# Swapping side chains on a minibinder for MraZ

The target is the transcriptional regulator MraZ from Candidatus Marinimicrobia.

Target sequence: MGRIPTNEQGLMDFISFTGEYNYSIDAKGRVNMPAPLRKALPDSSEATVVLTRGQMENIVVYSLDEWKKIQEGLNKLSTINPLHRNFIRSLTRYASICKFDSQGRIAIPPNLLEYAKIKKDVAIIGLNTEIEIWDPELLRFHEQIDFRLDQADFENLANELRRP

Starting binder: SETAEEKWQRLYELNEKLYEKRKKALLEFGEELKDSERGKRIYESAYRGLENSRYFFKAMAEAFKQ

Predicted starting complex, target first:
């Protein structure tokens, strides 16, 4: 059985999103959600997800269950602290509840497409409890940055091994 | 197993540890991109993302702290 386990007595729900998928948005701003990612959602979600701004000028997608956990954490922040209020606002103000249509597509709100600078091509990434939607070129640039970081760390280790 | 508090504190510390290295790589590698309007947009977007991530992980670590 390769299915995501459902909730049981004393067992927590297990959600695992994996993979990278490359699609295009249509003229109405809709994109196919890959079947493996749709099937990883809890049945109780009734084909519903939450989309909001990601920190990397991407779009982040949460299951309803994960979104509730985030909101519970946010409720612990002081609402009079300007930094906390700005953070809560940034996650919540642009959040949109979206349902898959009968063909497994979601309509991405135009303001999120503008934020992520997505015009046509998208990369959809499964990352454990989150799904990300990216402009593919921005994603590739971040991967190149991380590759250079790994090279620098490798060179530093090699230099340490050569020390007298 | 790791609690949510421990998870978000660990992620905050990891992001802080890597921030200076990522910023350096962004500045050095990204210079080639600035030759076009598209590359300049991608560079600027990545730079803002690097800055936003620090704020995000700090706030998440605070949100889950007991």
């Amino acid at each position: 059985m390769g299915r995501i386990p459902t909730n049981e007595q004393g067992l927590m729900d297990f959600i695992s999103f994996t993979g990278e998928y490359n699609y295009s948005i249509d003229a109405k701003g809709r994109v196919n959600m890959p079947a493996p990612l749709r099937k990883a959602l809890p049945d109780s979600s009734e084909a519903t997800v939450v989309l909001t701004r990601g920190q990397m000028e991407n779009i982040v997608v949460y299951s309803l269950d994960e979104w509730k956990k985030i909101q519970e954490g946010l409720n612990k922040l002081s609402t009079i602290n300007p930094l906390h209020r700005n953070f809560i606002r940034s996650l919540t103000r642009y959040a949109s509840i979206c349902k898959f249509d009968s063909q497994g597509r979601i309509a991405i709100p135009p303001n999120l497409l503008e934020y992520a600078k997505i015009k046509k091509d998208v990369a959809i990434i499964g990352l454990n409890t989150e799904i990300e939607i990216w402009d593919p070129e921005l994603l590739r640039f971040h991967e190149q940055i991380d590759f250079r970081l790994d090279q620098a760390d490798f060179e530093n280790l090699a230099n340490e091994l050569r020390r007298p | 197993s790791e609690t949510a508090e421990e998870k978000w504190q660990r992620l905050y510390e990891l992001n802080e540890k890597l921030y200076e290295k990522r910023k350096k790589a962004l500045l050095e590698f990204g210079e080639e991109l600035k030759d076009s309007e598209r590359g300049k947009r991608i560079y600027e977007s990545a730079y803002r993302g690097l800055e936003n991530s620090r704020y995000f992980f700090k706030a998440m670590a605070e949100a889950f702290k007991q």

Every structure and outcome here is computed, with none measured in an experiment.

## Around the target's Leu77, Phe87 and Glu57

How would swapping Arg22 to Lys and Ala63 to Ile change the binder's interaction with MraZ? In the parent (the best design so far), Arg22 forms a salt bridge with target Asp146, and Ala63 rests on target Leu77.

Prediction: It would weaken it. Lys22 keeps the bridge and Ile63 adds target Gly73, Leu74 and Phe87, but the binder's first helix loses some packing. Branched isoleucine may be wedging the surfaces apart.

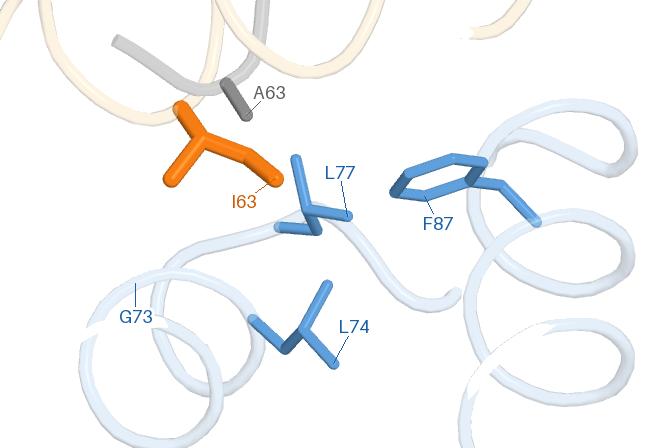
Ala63 to Ile near Gly73, Leu74, Leu77 and Phe87, with the old side chain gray, the new one orange and target residues blue. These views use one predicted model apiece and draw its polar contacts as dashes; some don't hold up in repeat predictions, and the text doesn't count them.

Will Phe29 to Tyr and Tyr55 to Phe let the binder engage more strongly? Phe29 lies against target Phe141, Gln144, Ile145 and Arg148. Tyr55 hydrogen-bonds to the target backbone at Leu83 and Phe87.

Prediction: No, about as strongly, so the parent stays. Tyr29 lets go of Ile145, while Phe55 loses the hydrogen bonds but packs against both residues. The ring at 55 may matter more than its hydroxyl.

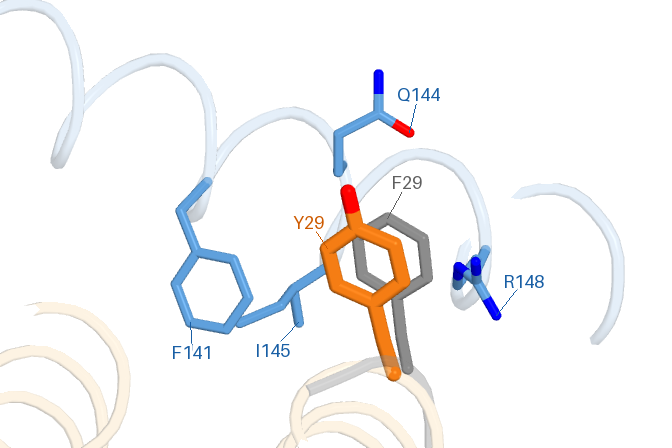
Phe29 to Tyr beside target Phe141, Gln144, Ile145 and Arg148.

Compared with the parent, does Arg48 to Asn with Gly49 to Leu improve binding? Arg48 pairs with target Glu57, and Gly49 only grazes target Gln55 and Met56.

Prediction: No, binding declines sharply, and the mutant cannot be placed reliably. Asparagine gives up the charge, and leucine may not fit where glycine sat.

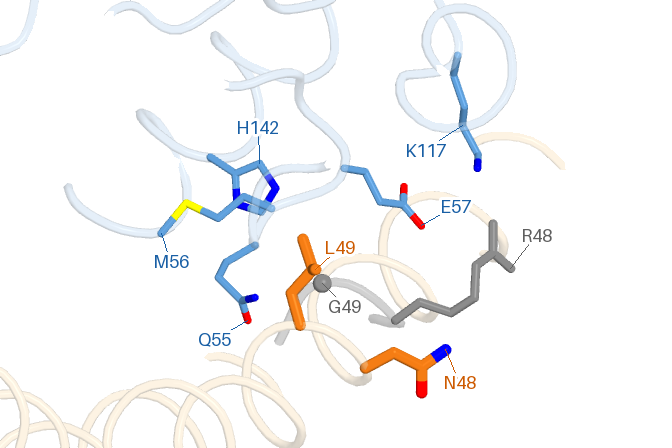
Arg48 to Asn and Gly49 to Leu near target Gln55, Met56, Glu57 and Lys117.

## The target's Phe141 helix

How would Phe29 to Tyr with Gly30 to Lys change the interaction? Phe29 covers the target patch from Phe141 to Arg148, and Gly30 just brushes Phe141.

Prediction: It would strengthen it, and this mutant becomes the parent. Tyr29 keeps Phe141 and Arg148, Lys30 finds no lasting partner, and binder Glu28 gains a salt bridge to Arg148. Lysine favors a helix more than glycine does, so it may steady the binder, but neither swap is tested alone.

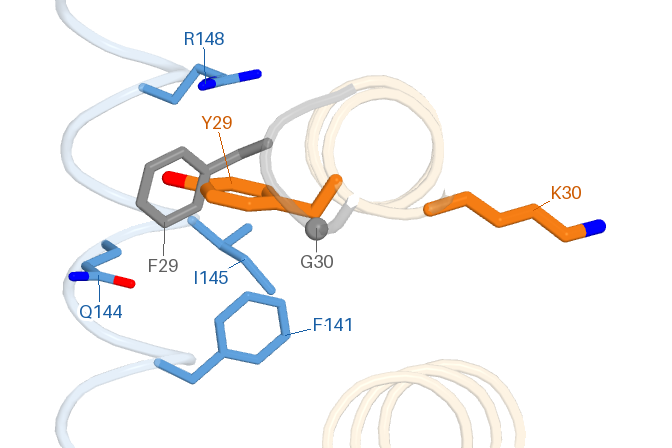
Phe29 to Tyr and Gly30 to Lys near target Phe141, Gln144, Ile145 and Arg148.

Will Ala46 to Lys and Ala63 to Phe make the binder engage more strongly? Ala46 sits against target Phe141, and Ala63 against target Gly73 and Leu77.

Prediction: No, far less strongly, with no trustworthy binding arrangement. Burying a charge at 46 or forcing a ring in at 63 could each be responsible.

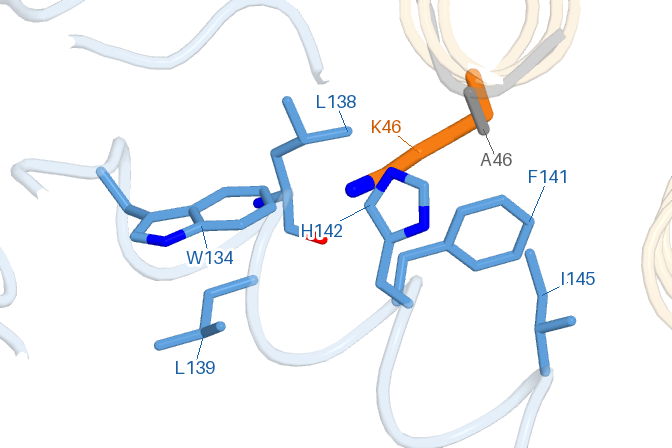
Ala46 to Lys, laid onto the parent's pose, among target Trp134, Leu138, Phe141, His142 and Ile145.

Does the version with Tyr29 to Leu and Phe64 to Gln bind better than the parent? Tyr29 touches target Phe141 and Arg148, and Phe64 covers target Gly73.

Prediction: No, binding is on a par, and neither swap is kept. Leu29 holds the same partners and adds target Gln144 and Ile145, while Gln64 hydrogen-bonds to target Lys76. Neither position seems to need a ring.

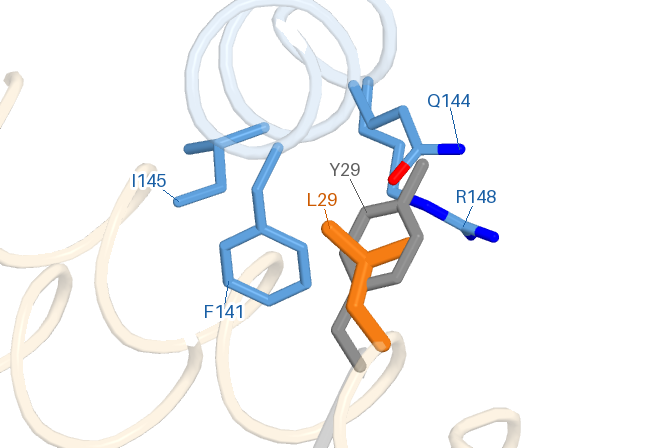
Tyr29 to Leu against target Phe141, Gln144, Ile145 and Arg148.

How would Arg38 to Ile and Tyr43 to Leu affect the interaction? Arg38 makes a salt bridge with target Glu137, while Tyr43 hardly reaches target Phe141.

Prediction: It would weaken it greatly, leaving the binder's position uncertain. Isoleucine cannot balance the glutamate's charge, though losing Tyr43 might also disturb the binder's fold.

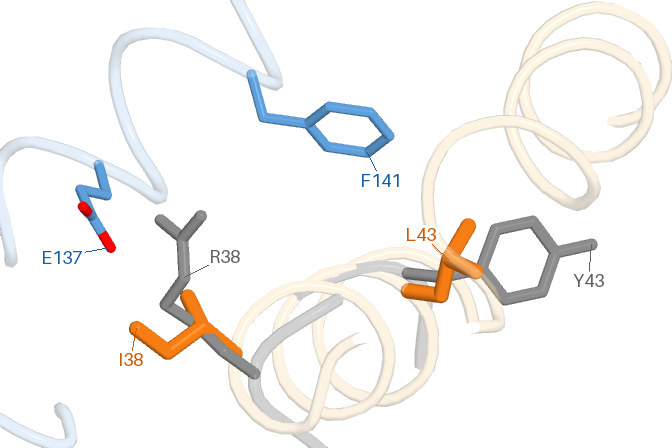
Arg38 to Ile and Tyr43 to Leu near target Glu137 and Phe141.

Will Ile42 to Leu and Ala59 to Gly give stronger engagement? Ile42 nestles among target Glu137, Leu138 and Phe141, and Ala59 leans on target Phe87.

Prediction: Yes, stronger, and both swaps pass into the new parent. Leu42 keeps the same neighbors, and Gly59 only skims Phe87. Binder Tyr29 gains target Ile145 and binder Phe56 gains target Leu91, although Arg22 and Ser45 shed some packing. The pair may let the helices settle into a better fit.

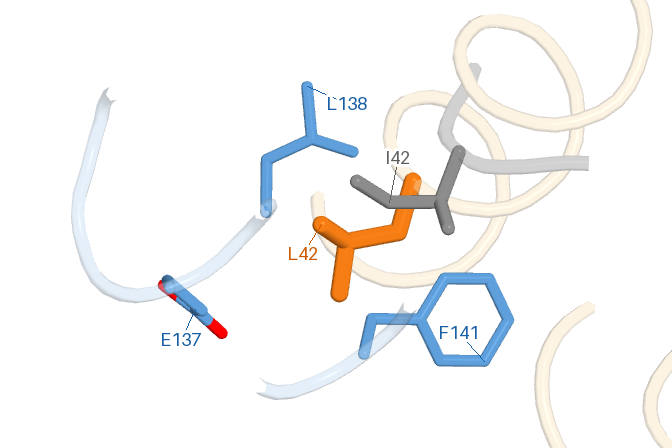
Ile42 to Leu among target Glu137, Leu138 and Phe141.

Is binding improved over this parent by Ala46 to Trp and Asn52 to His? Ala46 meets target Phe141, and Asn52 hydrogen-bonds to the backbone of target Gln55.

Prediction: No, binding declines. Trp46 also reaches target His142 and Ile145, and His52 bonds to the backbone of target Gly54 instead. Binder Tyr29 loses Phe141, which suggests that tryptophan crowds the site.

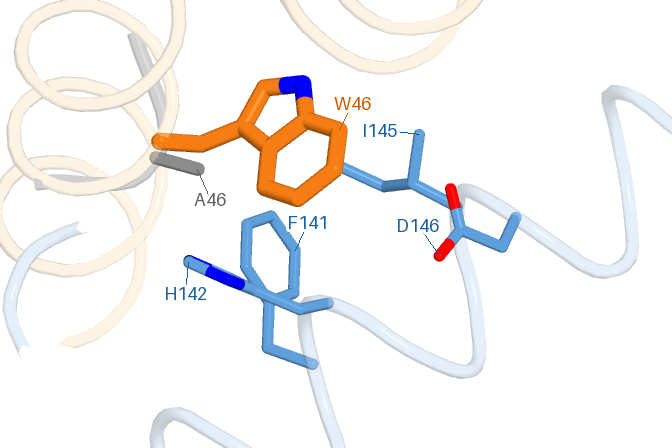
Ala46 to Trp beside target Phe141, His142, Ile145 and Asp146.

## The target's acidic side chains and the Phe87 patch

What would Arg22 to Asn and Tyr55 to Trp do to the interaction? Arg22 bonds to target His142 and Asp146, while Tyr55 lies on target Phe87 and hydrogen-bonds to its backbone.

Prediction: They would weaken it. Short, neutral Asn22 makes neither bond. Trp55 touches target Asn86 and Phe87 without the hydrogen bond, so the added bulk apparently fails to repay the lost polar contacts.

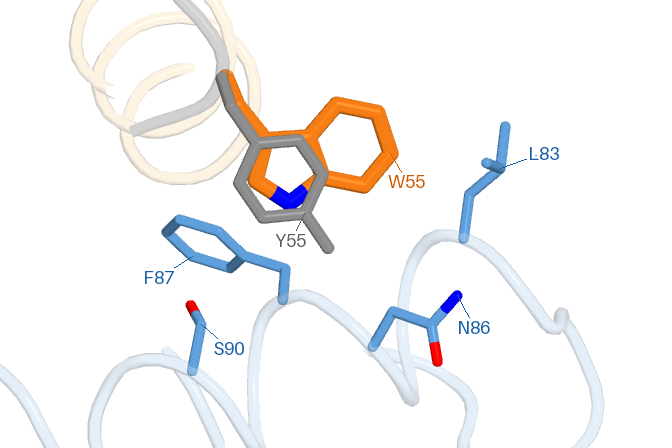
Tyr55 to Trp near target Leu83, Asn86, Phe87 and Ser90.

Will Ala25 to Ile and Glu51 to Lys tighten the binder's hold? Ala25 touches target Arg148, and Glu51 has no regular target partner.

Prediction: No, it holds about as strongly, and the parent stays. Lys51 also goes unpartnered. Ile25 adds target Ile145 and Leu149, but binder Tyr29 loses Ile145, so the packing may simply be redistributed.

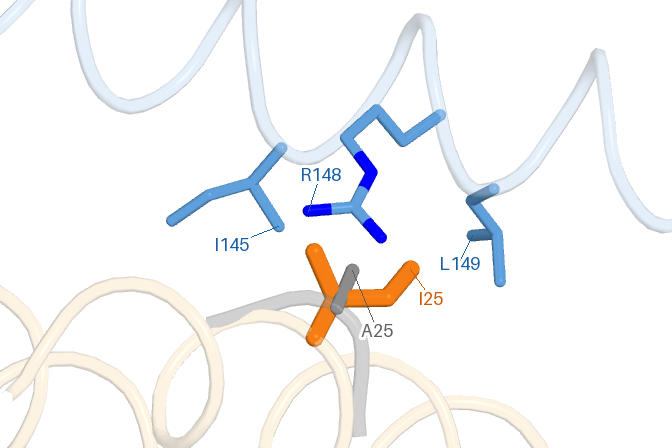
Ala25 to Ile against target Ile145, Arg148 and Leu149.

Does the mutant with Arg38 to Lys and Leu50 to Ile outdo the parent? Arg38 pairs with target Glu137, and Leu50 makes glancing contact with target Met56.

Prediction: No, binding is comparable, so it is set aside. Lys38 preserves the salt bridge, and Ile50 remains peripheral. Taken with the Ile38 mutant, this suggests that positive charge is what counts at 38.

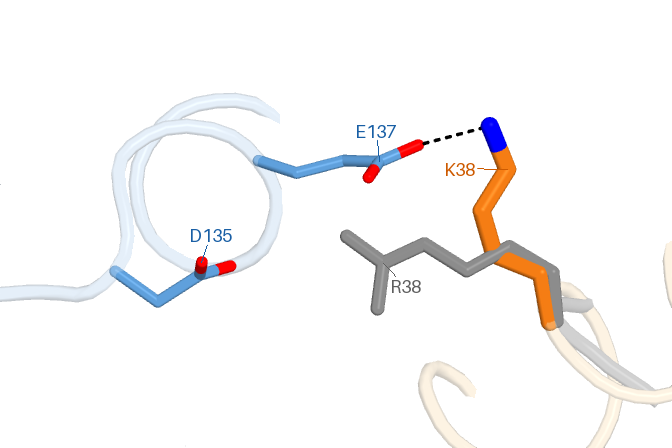
Arg38 to Lys near target Asp135 and Glu137.

How would Ser45 to Gly and Phe56 to Leu alter the interaction? Ser45 hydrogen-bonds to target Glu57, and Phe56 spans target Gln55 and Leu91.

Prediction: They would weaken it severely. Gly45 has no hydroxyl to offer, Leu56 trades Leu91 for target Phe87, and binder Asn52 comes off Gln55. Either swap could be loosening the middle of the second helix.

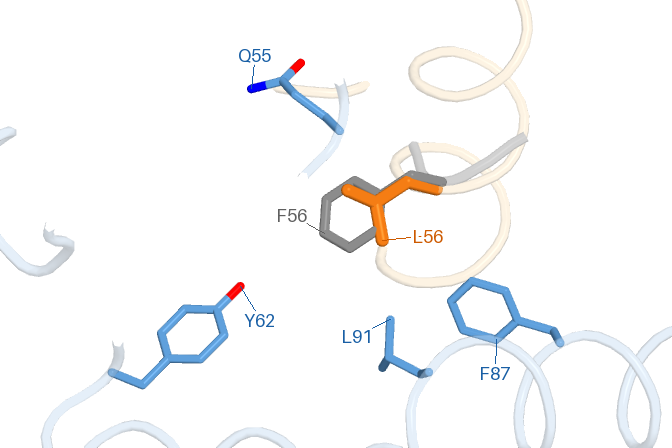
Phe56 to Leu among target Gln55, Tyr62, Phe87 and Leu91.

## Beside the target's Ile145 and Glu57

Will Lys21 to Leu and Leu26 to Asn help the binder engage? Lys21 lies along target Leu149 and pairs with target Asp153. Leu26 touches target Phe141 and Ile145.

Prediction: No, it engages about as strongly, and the parent is retained. Leu21 keeps only Leu149, and Asn26 only Ile145. A new salt bridge from binder Glu32 to target Arg148 may offset the losses.

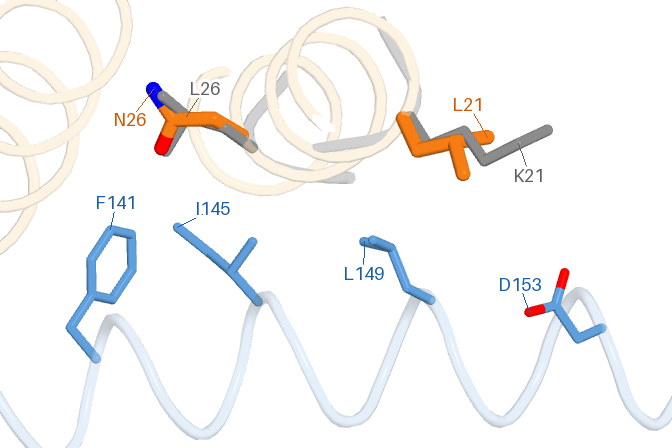
Lys21 to Leu and Leu26 to Asn near target Phe141, Ile145, Leu149 and Asp153.

Against the parent, do Leu33 to Met and Asn52 to Arg improve binding? Leu33 touches target Phe141, and Asn52 bonds to the backbone of target Gln55.

Prediction: No, binding is level, and neither is adopted. Met33 drifts off the target. Arg52 gives up the backbone bond but reaches target Tyr115 and pairs with target Glu57, perhaps duplicating the role of binder Arg48.

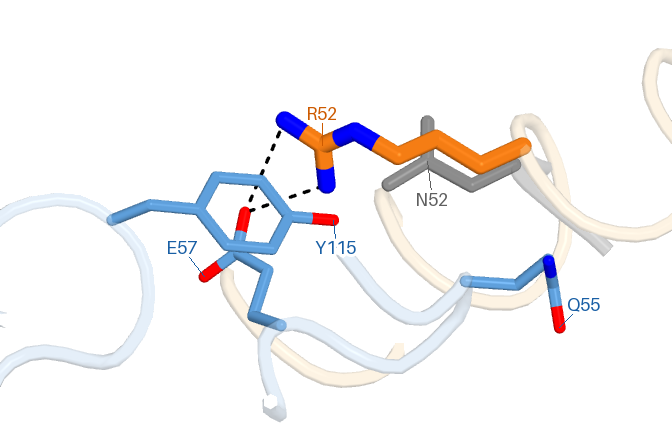
Asn52 to Arg beside target Gln55, Glu57 and Tyr115.

How would Ala46 to Leu and Met60 to Gly change the interaction? Ala46 abuts target Phe141, and Met60 lies against target Ile70 and Phe87.

Prediction: They likely wouldn't change it, so the parent stands. Leu46 adds target His142 and Ile145, while Gly60 and binder Tyr55 both lose their grip on Phe87. A gain at one site may be masking a loss at the other.

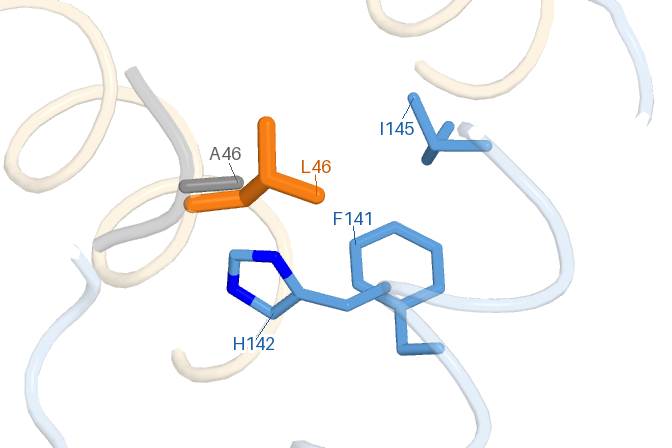
Ala46 to Leu against target Phe141, His142 and Ile145.

Will Arg48 to Gly and Glu62 to Lys produce stronger engagement? Arg48 bridges to target Glu57, despite the like charge of target Lys117 nearby. Glu62 touches target Leu77 and hydrogen-bonds to target His84.

Prediction: No, much weaker. The salt bridge and hydrogen bond both vanish. Both mutants lacking Arg48 fare badly, which points to its pairing with Glu57, although each carries a second swap.

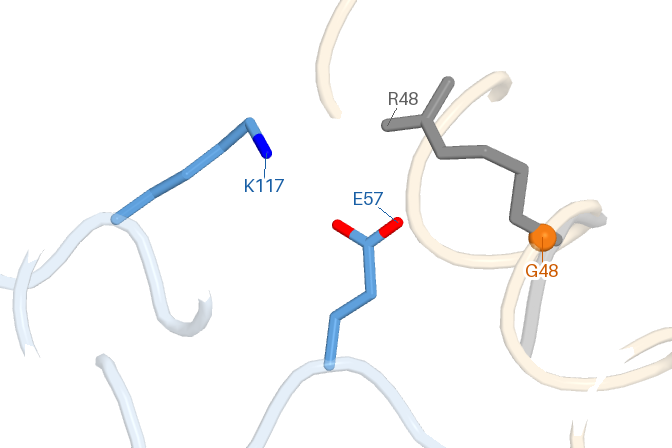
Arg48 to Gly near target Glu57 and Lys117.

Does the version with Leu14 to Ala and Ala46 to Gly beat the parent? Leu14 meets target Leu161, and Ala46 sets its methyl group against target Phe141.

Prediction: No, binding falls. Ala14 no longer holds the target, Gly46 scarcely meets Phe141, and binder Leu42 loses target Leu138. Trimming both side chains probably leaves hydrophobic surface uncovered.

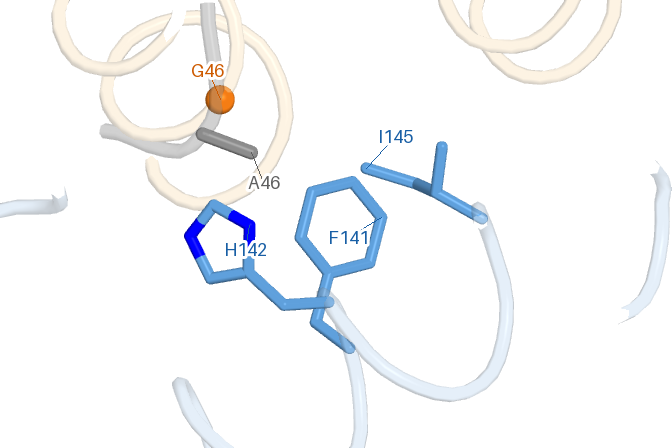
Ala46 to Gly beside target Phe141, His142 and Ile145.

How would Leu18 to Ile and Leu26 to Glu affect the interaction? Leu18 touches target Leu157, and Leu26 rests on target Phe141 and Ile145.

Prediction: They likely wouldn't change it, and the parent stays. Ile18 loses its contact, Glu26 keeps only Ile145, and the bridge from binder Glu32 to target Arg148 reappears. As with asparagine, position 26 seems to tolerate a polar side chain.

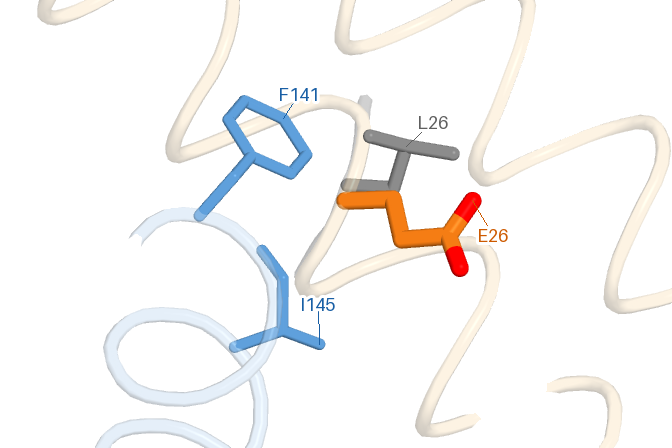
Leu26 to Glu near target Phe141 and Ile145.

## What MraZ wants from a binder

The best design carries Phe29 to Tyr, Gly30 to Lys, Ile42 to Leu and Ala59 to Gly. It is predicted to bind far better than the starting binder, with a confidently modelled interface.

Final binder: SETAEEKWQRLYELNEKLYEKRKKALLEYKEELKDSERGKRLYESAYRGLENSRYFFKGMAEAFKQ

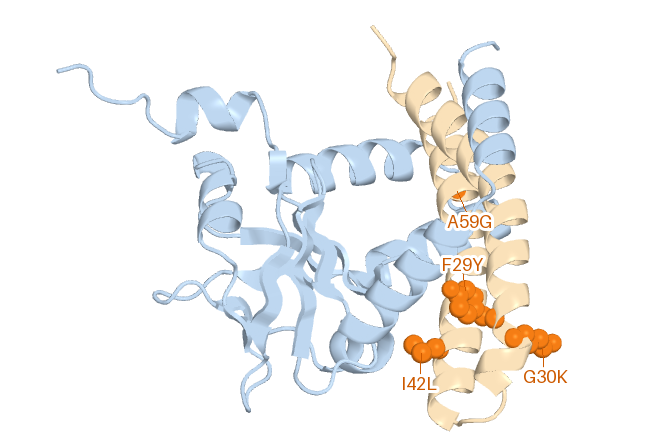
The whole final complex, with the target pale blue, the binder pale orange and side chains that differ from the start as orange spheres.

Because the swaps come in pairs, lessons about single positions are inferences. The predictions favor hydrophobic cover for the target's Phe141 helix, with leucine at binder position 42, tyrosine or leucine at 29, and alanine or perhaps leucine at 46. Around target Phe87 and Leu91, they favor tyrosine or phenylalanine at 55 and phenylalanine at 56, with glycine at 59 and alanine at 63 keeping the surfaces close.

They also favor positive partners for the target's acids: Arg48 for Glu57, arginine or lysine at 38 for Glu137, and Arg22 for Asp146. The hydrogen bonds from Ser45 to target Glu57 and from Glu62 to target His84 look worth keeping, while binder positions 21, 26, 33 and 64 appear more forgiving.

The predictions argue against removing those positive charges, putting lysine, tryptophan or glycine at 46, or adding bulk at 49, 55 or 63. On this surface, a side chain that touches more of the target does not necessarily fit it better.